# An antibody interface on a bacterial hemerythrin family protein

A tryptophan set among helical residues marks the site on this bacterial hemerythrin family protein where an antibody Fv is modelled to bind. All structures and binding outcomes here are computed, and none has been tested experimentally.

Target: MLNQPLIWDAKFEIGVEEIDQQHRFFLSLINRLSIELERNDNQKYLLALFSELNAYARFHFISEENIMLRAAYPNLEEHRRQHLELVEQLHAKEWKLRSRSSAEEGGHIVAFLVQWFLVHTSQEDKQFADFLLS

Starting Fv: VH: QVQLQESGPGLVKPSETLSLTCTVSGYSTTIWDLLNWIRQPFGKGLEWMGYISYSGYKAFNPSLKNRVTISRDTSKNQFSLKLSSVTAADTAVYYCARTDIPEFEDYWGQGTTVTVSS VL: DIQMTQSPSSLSASVGDRVTITCRASQDFLKIVNWYQQKPGKAPKLLIYYASLLQSGVPSRFSGSGSGTDYTFTISSLQPEDIATYFCQQFDFENTTFGGGTKLEIK

Co-folded model of the target and the binder:
């Protein structure tokens, strides 16, 4: 369709096993969404997948925040704010998916999720992993 | 509407430190903003120098990493570039740019010319 | 480090022509490839993001495609206002690499 699936790479690992496992699954959900957008033959299923991705993101954020809380991560509240902003973006993207008039709008959603995933894993969560080593 | 504006001296002597500031107006930076410095020697291509994220994460062009410092002041909606030990090869137009990942909006300053000359 | 090899370095075409510019990445890792237009004396402007998605307000005659290491940028019917230098760019969030640019002129 618009882009090939993003393959898991060691570059995405931050060194916290539970977070890395959850990131792998999150990436698999993004890839599945991309495949269904390319098929473009079942809007109801597509929205169900997006709902699953949204629910998993919320679970993943709570899990990350709990690990940060136990570690007394000084930037926990800043990280929580970042997670809340993503949840808001996911709601906006879901609305666009429900009302989309072109395949390009679906591609925009996938592109956002891929770039968010990369930034979140390689910049923000990596900073937490580095804190654990200090 | 988001606007970026570079400011700083247009002339810098060799071996000194080039220092530029970018002011972002229109709204405050968000957690997904990447605040970049890019330069372009006259008649040549674009060279990415580095960025700073909202959380303070920094990435730099490997060829420049030993000379480049990027910092930000969120209270002033500003971010800055320092490039140490400049030579004539650092003469270029310098752009600041903001990348807004959620909407893929890309905002550039108008550019400022910095000449390195004795 | 990822290198972006962009070709041709310059191109002359007539109004109405189909124009194609290519970029090759040195590594097949990230698919975030963007295309910028830079008019003389101006800052670059994003036209295409994520290889093939058109930025808001960009005319539909512009398009992008590609995957892996090979990416193309196309103007389906060249217009006089398309005189510019075009750059590809790969974003790796740890490093950002621009292609060398293609100067497009109307003959």
């Amino acid at each position: 369709m618009l882009n090939q699936p993003l393959i898991w790479d060691a570059k995405f690992e931050i060194g916290v096993e539970e977070i890395d496992q959850q990131h792998r699954f999150f990436l698999s959900l993004i890839n599945r969404l991309s495949i269904e957008l390319e098929r473009n033959d079942n809007q109801k299923y597509l929205l169900a997948l997006f709902s699953e991705l949204n629910a998993y993101a919320r679970f993943h954020f709570i899990s990350e925040e709990n690990i940060m809380l136990r570690a007394a991560y000084p930037n926990l509240e800043e990280h929580r704010r970042q997670h809340l902003e993503l949840v808001e973006q996911l709601h906006a993207k879901e609305w666009k998916l429900r009302s989309r008039s072109s395949a390009e709008e679906g591609g925009h959603i996938v592109a956002f999720l891929v770039q968010w995933f990369l930034v979140h894993t390689s910049q923000e969560d990596k900073q937490f992993a580095d804190f654990l080593l200090s | 509407q988001v606007q970026l504006q570079e400011s700083g001296p247009g002339l810098v002597k060799p071996s000194e430190t080039l220092s530029l500031t970018c002011t972002v107006s229109g709204y405050s930076t968000t957690i997904w903003d990447l605040l970049n410095w890019i330069r372009q020697p006259f008649g040549k291509g674009l060279e990415w120098m580095g960025y700073i994220s909202y959380s303070g994460y920094k990435a730099f062009n490997p060829s420049l990493k030993n000379r480049v410092t990027i910092s930000r002041d969120t209270s002033k909606n500003q971010f800055s570039l320092k490039l140490s030990s400049v030579t004539a090869a650092d003469t270029a137009v310098y752009y600041c740019a903001r990348t807004d990942i959620p909407e893929f909006e890309d905002y550039w300053g108008q550019g400022t010319t910095v000449t390195v000359s004795s | 480090d990822i290198q972006m090899t962009q070709s041709p370095s310059s191109l002359s075409a007539s109004v109405g022509d189909r124009v194609t510019i290519t970029c090759r990445a040195s590594q097949d890792f990230l698919k975030i490839v963007n295309w910028y237009q830079q008019k003389p004396g101006k800052a670059p402007k994003l036209l295409i993001y994520y290889a093939s998605l058109l930025q808001s307000g960009v005319p539909s005659r512009f398009s992008g495609s590609g995957s892996g290491t090979d990416y193309t940028f196309t103007i389906s019917s060249l217009q006089p206002e398309d005189i510019a230098t075009y750059f590809c760019q790969q974003f790796d969030f740890e490093n950002t690499t621009f292609g060398g640019g293609t100067k497009l002129e109307i003959k």

Heavy and light chain residues carry the prefixes H: and L:, while target residues have none. Numbering is sequential along each chain. The tryptophan, W116, meets H:W32, and nearby H:E103 forms salt bridges with K93 and K96. Each candidate is built on, and compared with, the baseline, the best design so far.

## The light chain loops

The first candidate is L:Y50D + L:L54I, both in CDR-L2. L:Y50 lies against N3, A111 and V114, whereas L:L54 has no stable contact. Predicted affinity is far lower, and no reliable pose emerges. Burying a carboxylate against small hydrophobic residues is probably costly, although the two mutations are not separated.

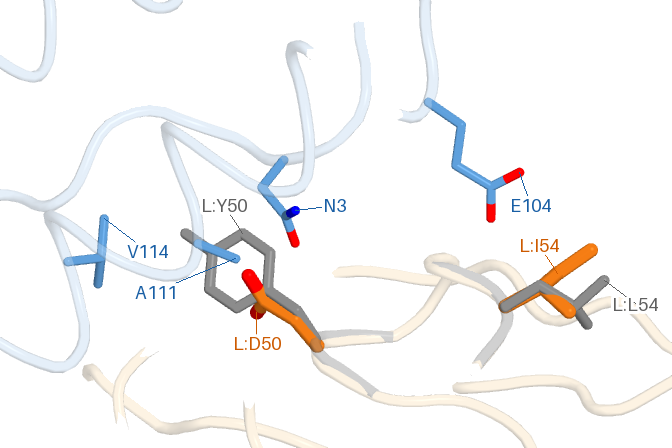
L:Y50D + L:L54I is overlaid on the baseline pose near N3, A111 and V114, with old side chains gray, new ones orange and target residues blue. Dashes in these pictures mark polar contacts in a single prediction; some don't hold up in repeat predictions, and the text doesn't count them.

L:I32F + L:Y50R alters the CDR-L1 isoleucine touching Q115 and the same tyrosine. This candidate is predicted to bind far more weakly and cannot be placed with confidence. Arginine may suit the nonpolar patch poorly, or the phenylalanine may crowd the helix.

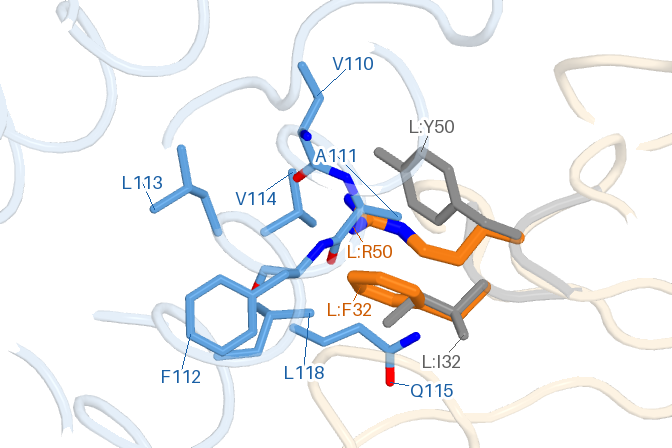
L:I32F + L:Y50R is overlaid on the baseline pose near A111, V114 and Q115.

In L:L53M + L:F93V, the CDR-L2 leucine rests on G107 and the CDR-L3 phenylalanine on K11, L118 and S122. Predicted binding is improved, making this the baseline. L:M53 reaches E104 as well as G107, L:V93 keeps L118 and S122 but leaves K11, and H:I101 gains F112. A longer, flexible chain at one position or a compact one at the other may let the loops settle better.

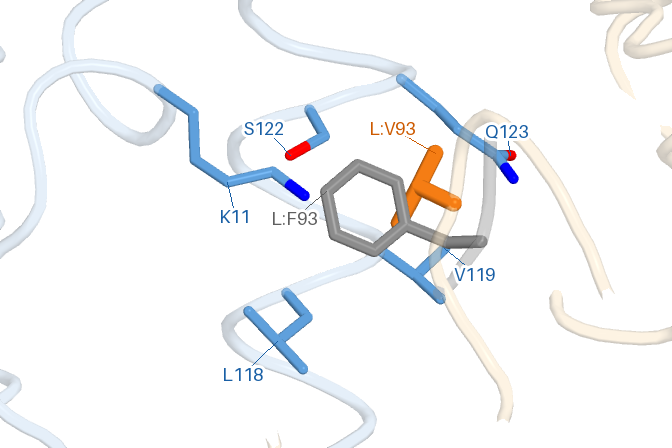
L:F93V is shown with K11, L118 and S122.

## CDR-L1 and the heavy chain loops

H:S53R + L:L30Y replaces a CDR-H2 serine touching Q123 and a CDR-L1 leucine that now lacks a stable contact. Predicted affinity is essentially unchanged, so the baseline stays. H:R53 hydrogen bonds to Q123 and forms a salt bridge with E124, while L:Y30 covers L6, F12 and L118. Losses elsewhere may offset these gains: H:W32 leaves L86, H:I101 leaves V119 and L:F29 leaves D9.

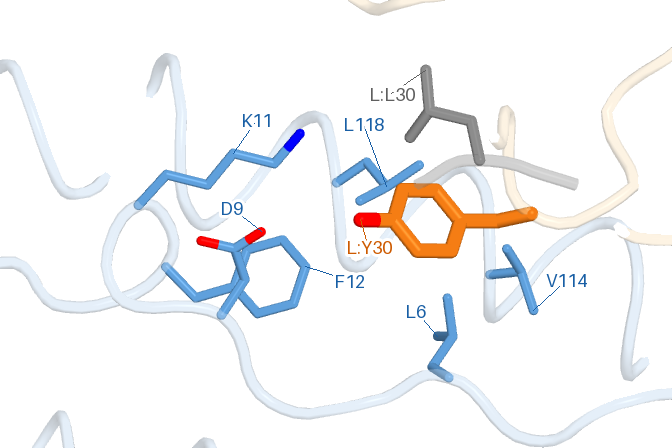
L:L30Y is shown with L6, F12 and L118.

H:P102A + L:L30Y pairs that tyrosine with a mutation in CDR-H3, where the proline touches F112 and its backbone hydrogen bonds to K93 and H108. The candidate is predicted to bind more tightly and becomes the baseline. L:Y30 lies on L6 and L118. H:A102 retains only the bond to K93, while H:I101 loses F112 and L:F29 loses D9. The ring plausibly fills a hydrophobic patch and alanine may relax the loop, but neither effect is isolated.

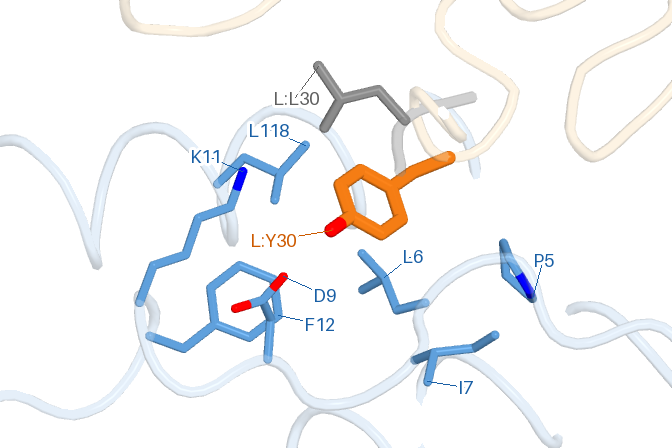
L:L30Y is shown with L6, L118 and neighboring target residues.

## Around the helix from V110 to Q127

H:L34I + L:F91P changes a CDR-H1 leucine grazing Q123 and a CDR-L3 phenylalanine resting on V119. Predicted binding is greatly reduced. H:I34 makes no lasting contact and L:P91 only brushes Q115. Although H:Y57 gains Q127, L:M53 loses H108, L:V93 loses L118, and the salt bridge from L:D92 to K11 breaks. Proline may distort CDR-L3, which would explain the losses beside it.

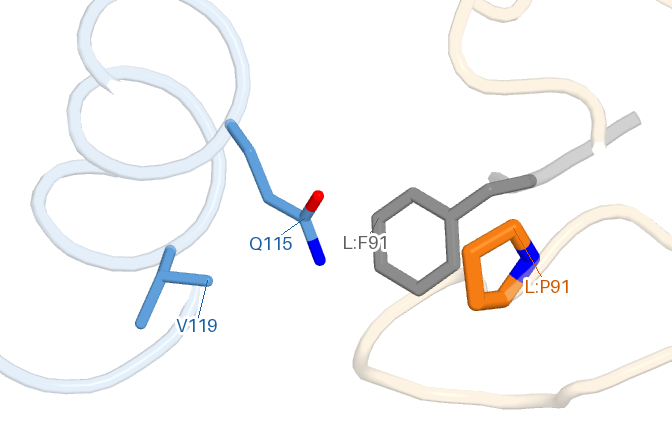
L:F91P is shown with Q115 and V119.

L:Y50S + L:D92T replaces the ring now covering V110, A111 and V114 and the aspartate paired with K11. Predicted affinity is lower. L:S50 merely grazes N3 and A111, and L:T92 has no stable partner. New contacts from L:F29 to K11 and L:Y30 to V114 apparently cannot repay the lost hydrophobic cover, the lost charge pair, or both.

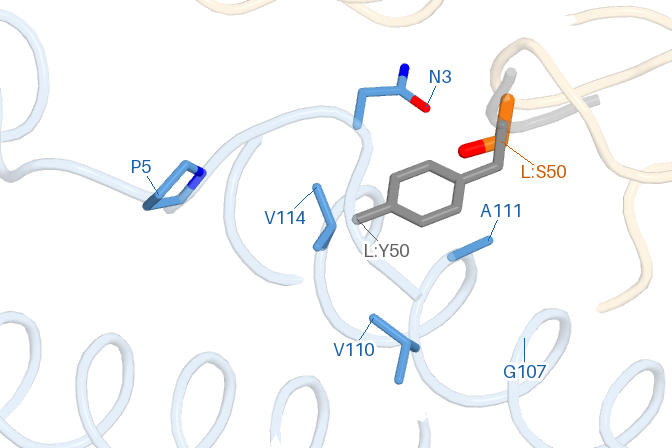
L:Y50S is shown with N3, V110, A111 and V114.

Next comes H:Y51M + L:Y30D. The CDR-H2 tyrosine only brushes Q123, while the light chain tyrosine sits on L6 and L118. Predicted binding is sharply reduced, with no dependable pose. A carboxylate facing two leucines is the likelier cause, though H:Y51 may also support its own loop.

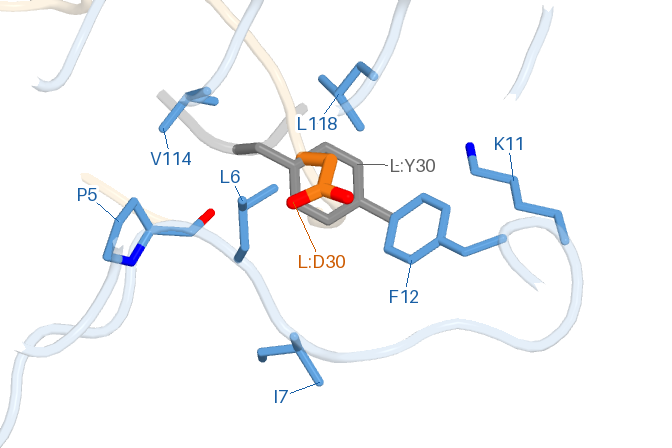
L:Y30D is overlaid on the baseline pose near L6, F12 and L118.

H:L34F + H:S53R enlarges two residues that lightly touch Q123. Predicted affinity is higher, and both mutations enter the baseline. H:R53 again engages Q123 and E124, H:F34 grazes V119, and L:E94 gains a hydrogen bond to Q123. Meanwhile H:I101 and L:F91 lose V119, and L:V93 loses S122. Arginine complements this polar, acidic stretch, but its earlier appearance brought no net gain, so the benefit may depend on H:F34 or the altered background.

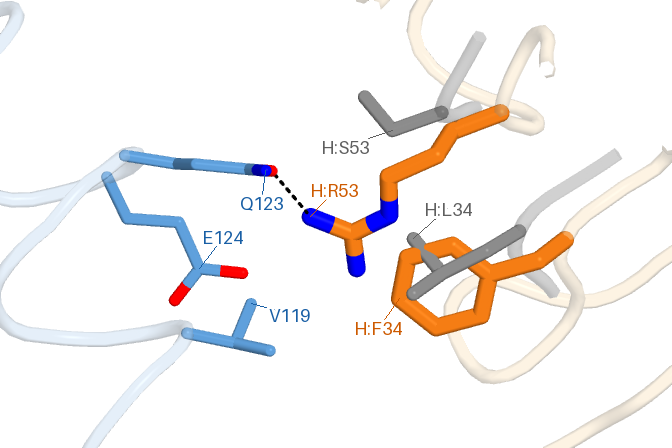
H:L34F + H:S53R is shown with V119, Q123 and E124.

H:R53Y + L:V93F exchanges that arginine and restores the original ring in place of a valine touching L118, V119 and Q123. The candidate is predicted to bind much more weakly, and its pose is uncertain. Tyrosine cannot form the salt bridge with E124. The starting design accommodates L:F93, so any crowding by that ring would probably depend on the intervening mutations.

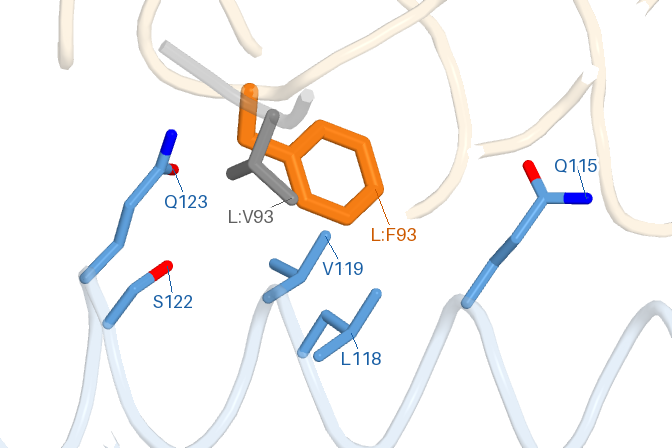
L:V93F is overlaid on the baseline pose near L118, V119 and Q123.

## The rim of the interface

H:Y54F + L:D92G affects a CDR-H2 tyrosine skimming R81 and an aspartate that now only brushes K11. Predicted binding is about unchanged, and the baseline is retained. Neither new residue holds a contact, and the backbone of L:V93 replaces L:E94 as a hydrogen bond partner of Q123. Both original side chains seem to contribute little in this background.

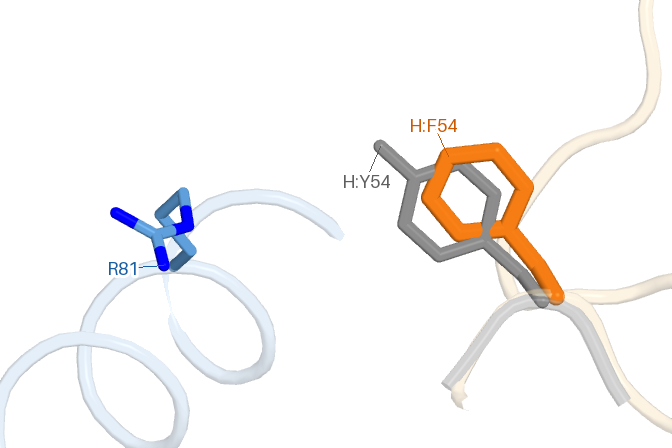
H:Y54F is shown with R81.

## CDR-L2 and its neighbors

L:Y50F + L:F91Q removes the hydroxyl from the ring over V110, A111 and V114 and replaces a phenylalanine now grazing Q115. Predicted affinity stays level, and neither mutation is adopted. L:F50 and L:Q91 reproduce the previous contacts, suggesting that the ring of L:Y50 matters more than its hydroxyl.

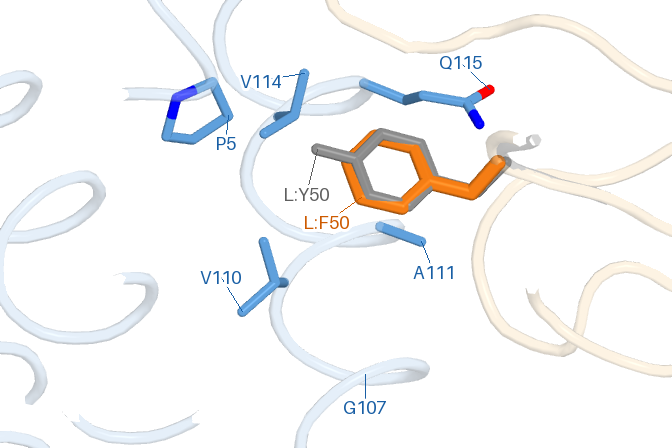
L:Y50F is shown with V110, A111 and V114.

H:Y57R + L:Y50N replaces a CDR-H2 tyrosine lying on Q123 along with the same light chain ring. Predicted binding is reduced. H:R57 keeps Q123 and adds a salt bridge to E124 and a hydrogen bond to Q127, but L:N50 retains only A111. Elsewhere L:I32 gains L118 and H:I31 loses Q82. Uncovering the two valines probably outweighs the new polar bonds.

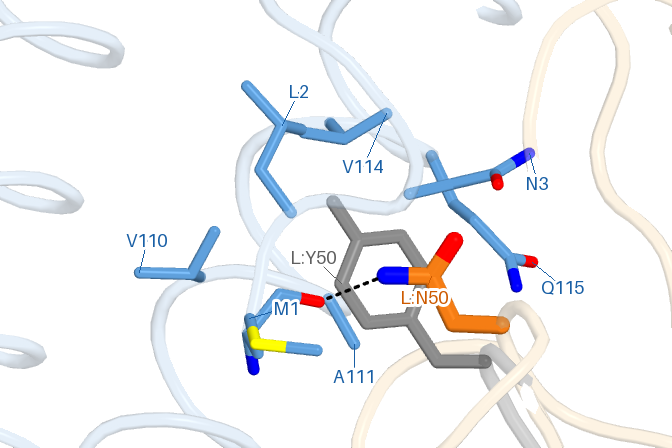
L:Y50N is shown with V110, A111 and V114.

L:Y49W + L:Y50K alters that ring and the adjacent framework tyrosine, which hydrogen bonds to H108 and touches A111. Predicted affinity is far lower, and no trustworthy pose results. Tryptophan adds bulk and lacks the hydroxyl, while lysine brings charge to a nonpolar patch; either could be responsible.

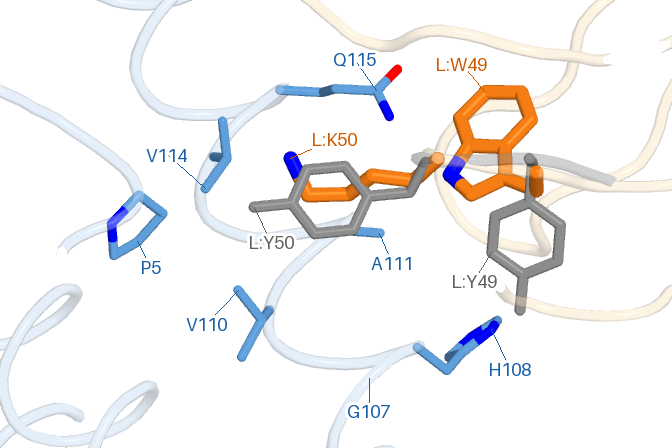
L:Y49W + L:Y50K is overlaid on the baseline pose near H108, A111 and V114.

## What the target asks of a binder

The best design carries H:L34F + H:S53R + H:P102A + L:L30Y + L:L53M + L:F93V. Its modelled interface is confident, and its predicted affinity is far higher than at the start.

Final Fv: VH: QVQLQESGPGLVKPSETLSLTCTVSGYSTTIWDFLNWIRQPFGKGLEWMGYIRYSGYKAFNPSLKNRVTISRDTSKNQFSLKLSSVTAADTAVYYCARTDIAEFEDYWGQGTTVTVSS VL: DIQMTQSPSSLSASVGDRVTITCRASQDFYKIVNWYQQKPGKAPKLLIYYASMLQSGVPSRFSGSGSGTDYTFTISSLQPEDIATYFCQQFDVENTTFGGGTKLEIK

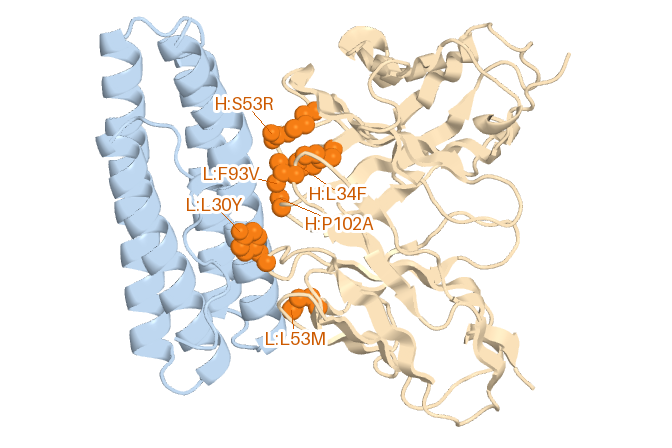
The final complex shows the target in pale blue, the binder in pale orange and the mutated side chains as orange spheres.

The predictions favor hydrophobic cover along the central helix. An aromatic ring belongs at L:50, over V110, A111 and V114, with tyrosine or phenylalanine serving. Tyrosine at L:30 suits L6, F12 and L118, compact L:V93 fits against L118 and V119, and L:M53 extends over G107 to E104. At the polar end, the models favor H:R53 against Q123 and E124, in company with H:F34. Because the mutations come in pairs, these individual preferences remain inferences.

Other anchors are never varied but persist in the final model: H:W32 against L86, F112 and W116, H:F104 against H108, A111, F112 and Q115, and acidic H:E103 between K93 and K96. Backbone hydrogen bonds from H:A102 to K93 and H108, and the bond from L:Y49 to H108, complement them.

The predictions argue against charged or small polar residues at L:50, aspartate at L:30, proline at L:91, and trading hydrophobic cover for additional polar bonds at the rim.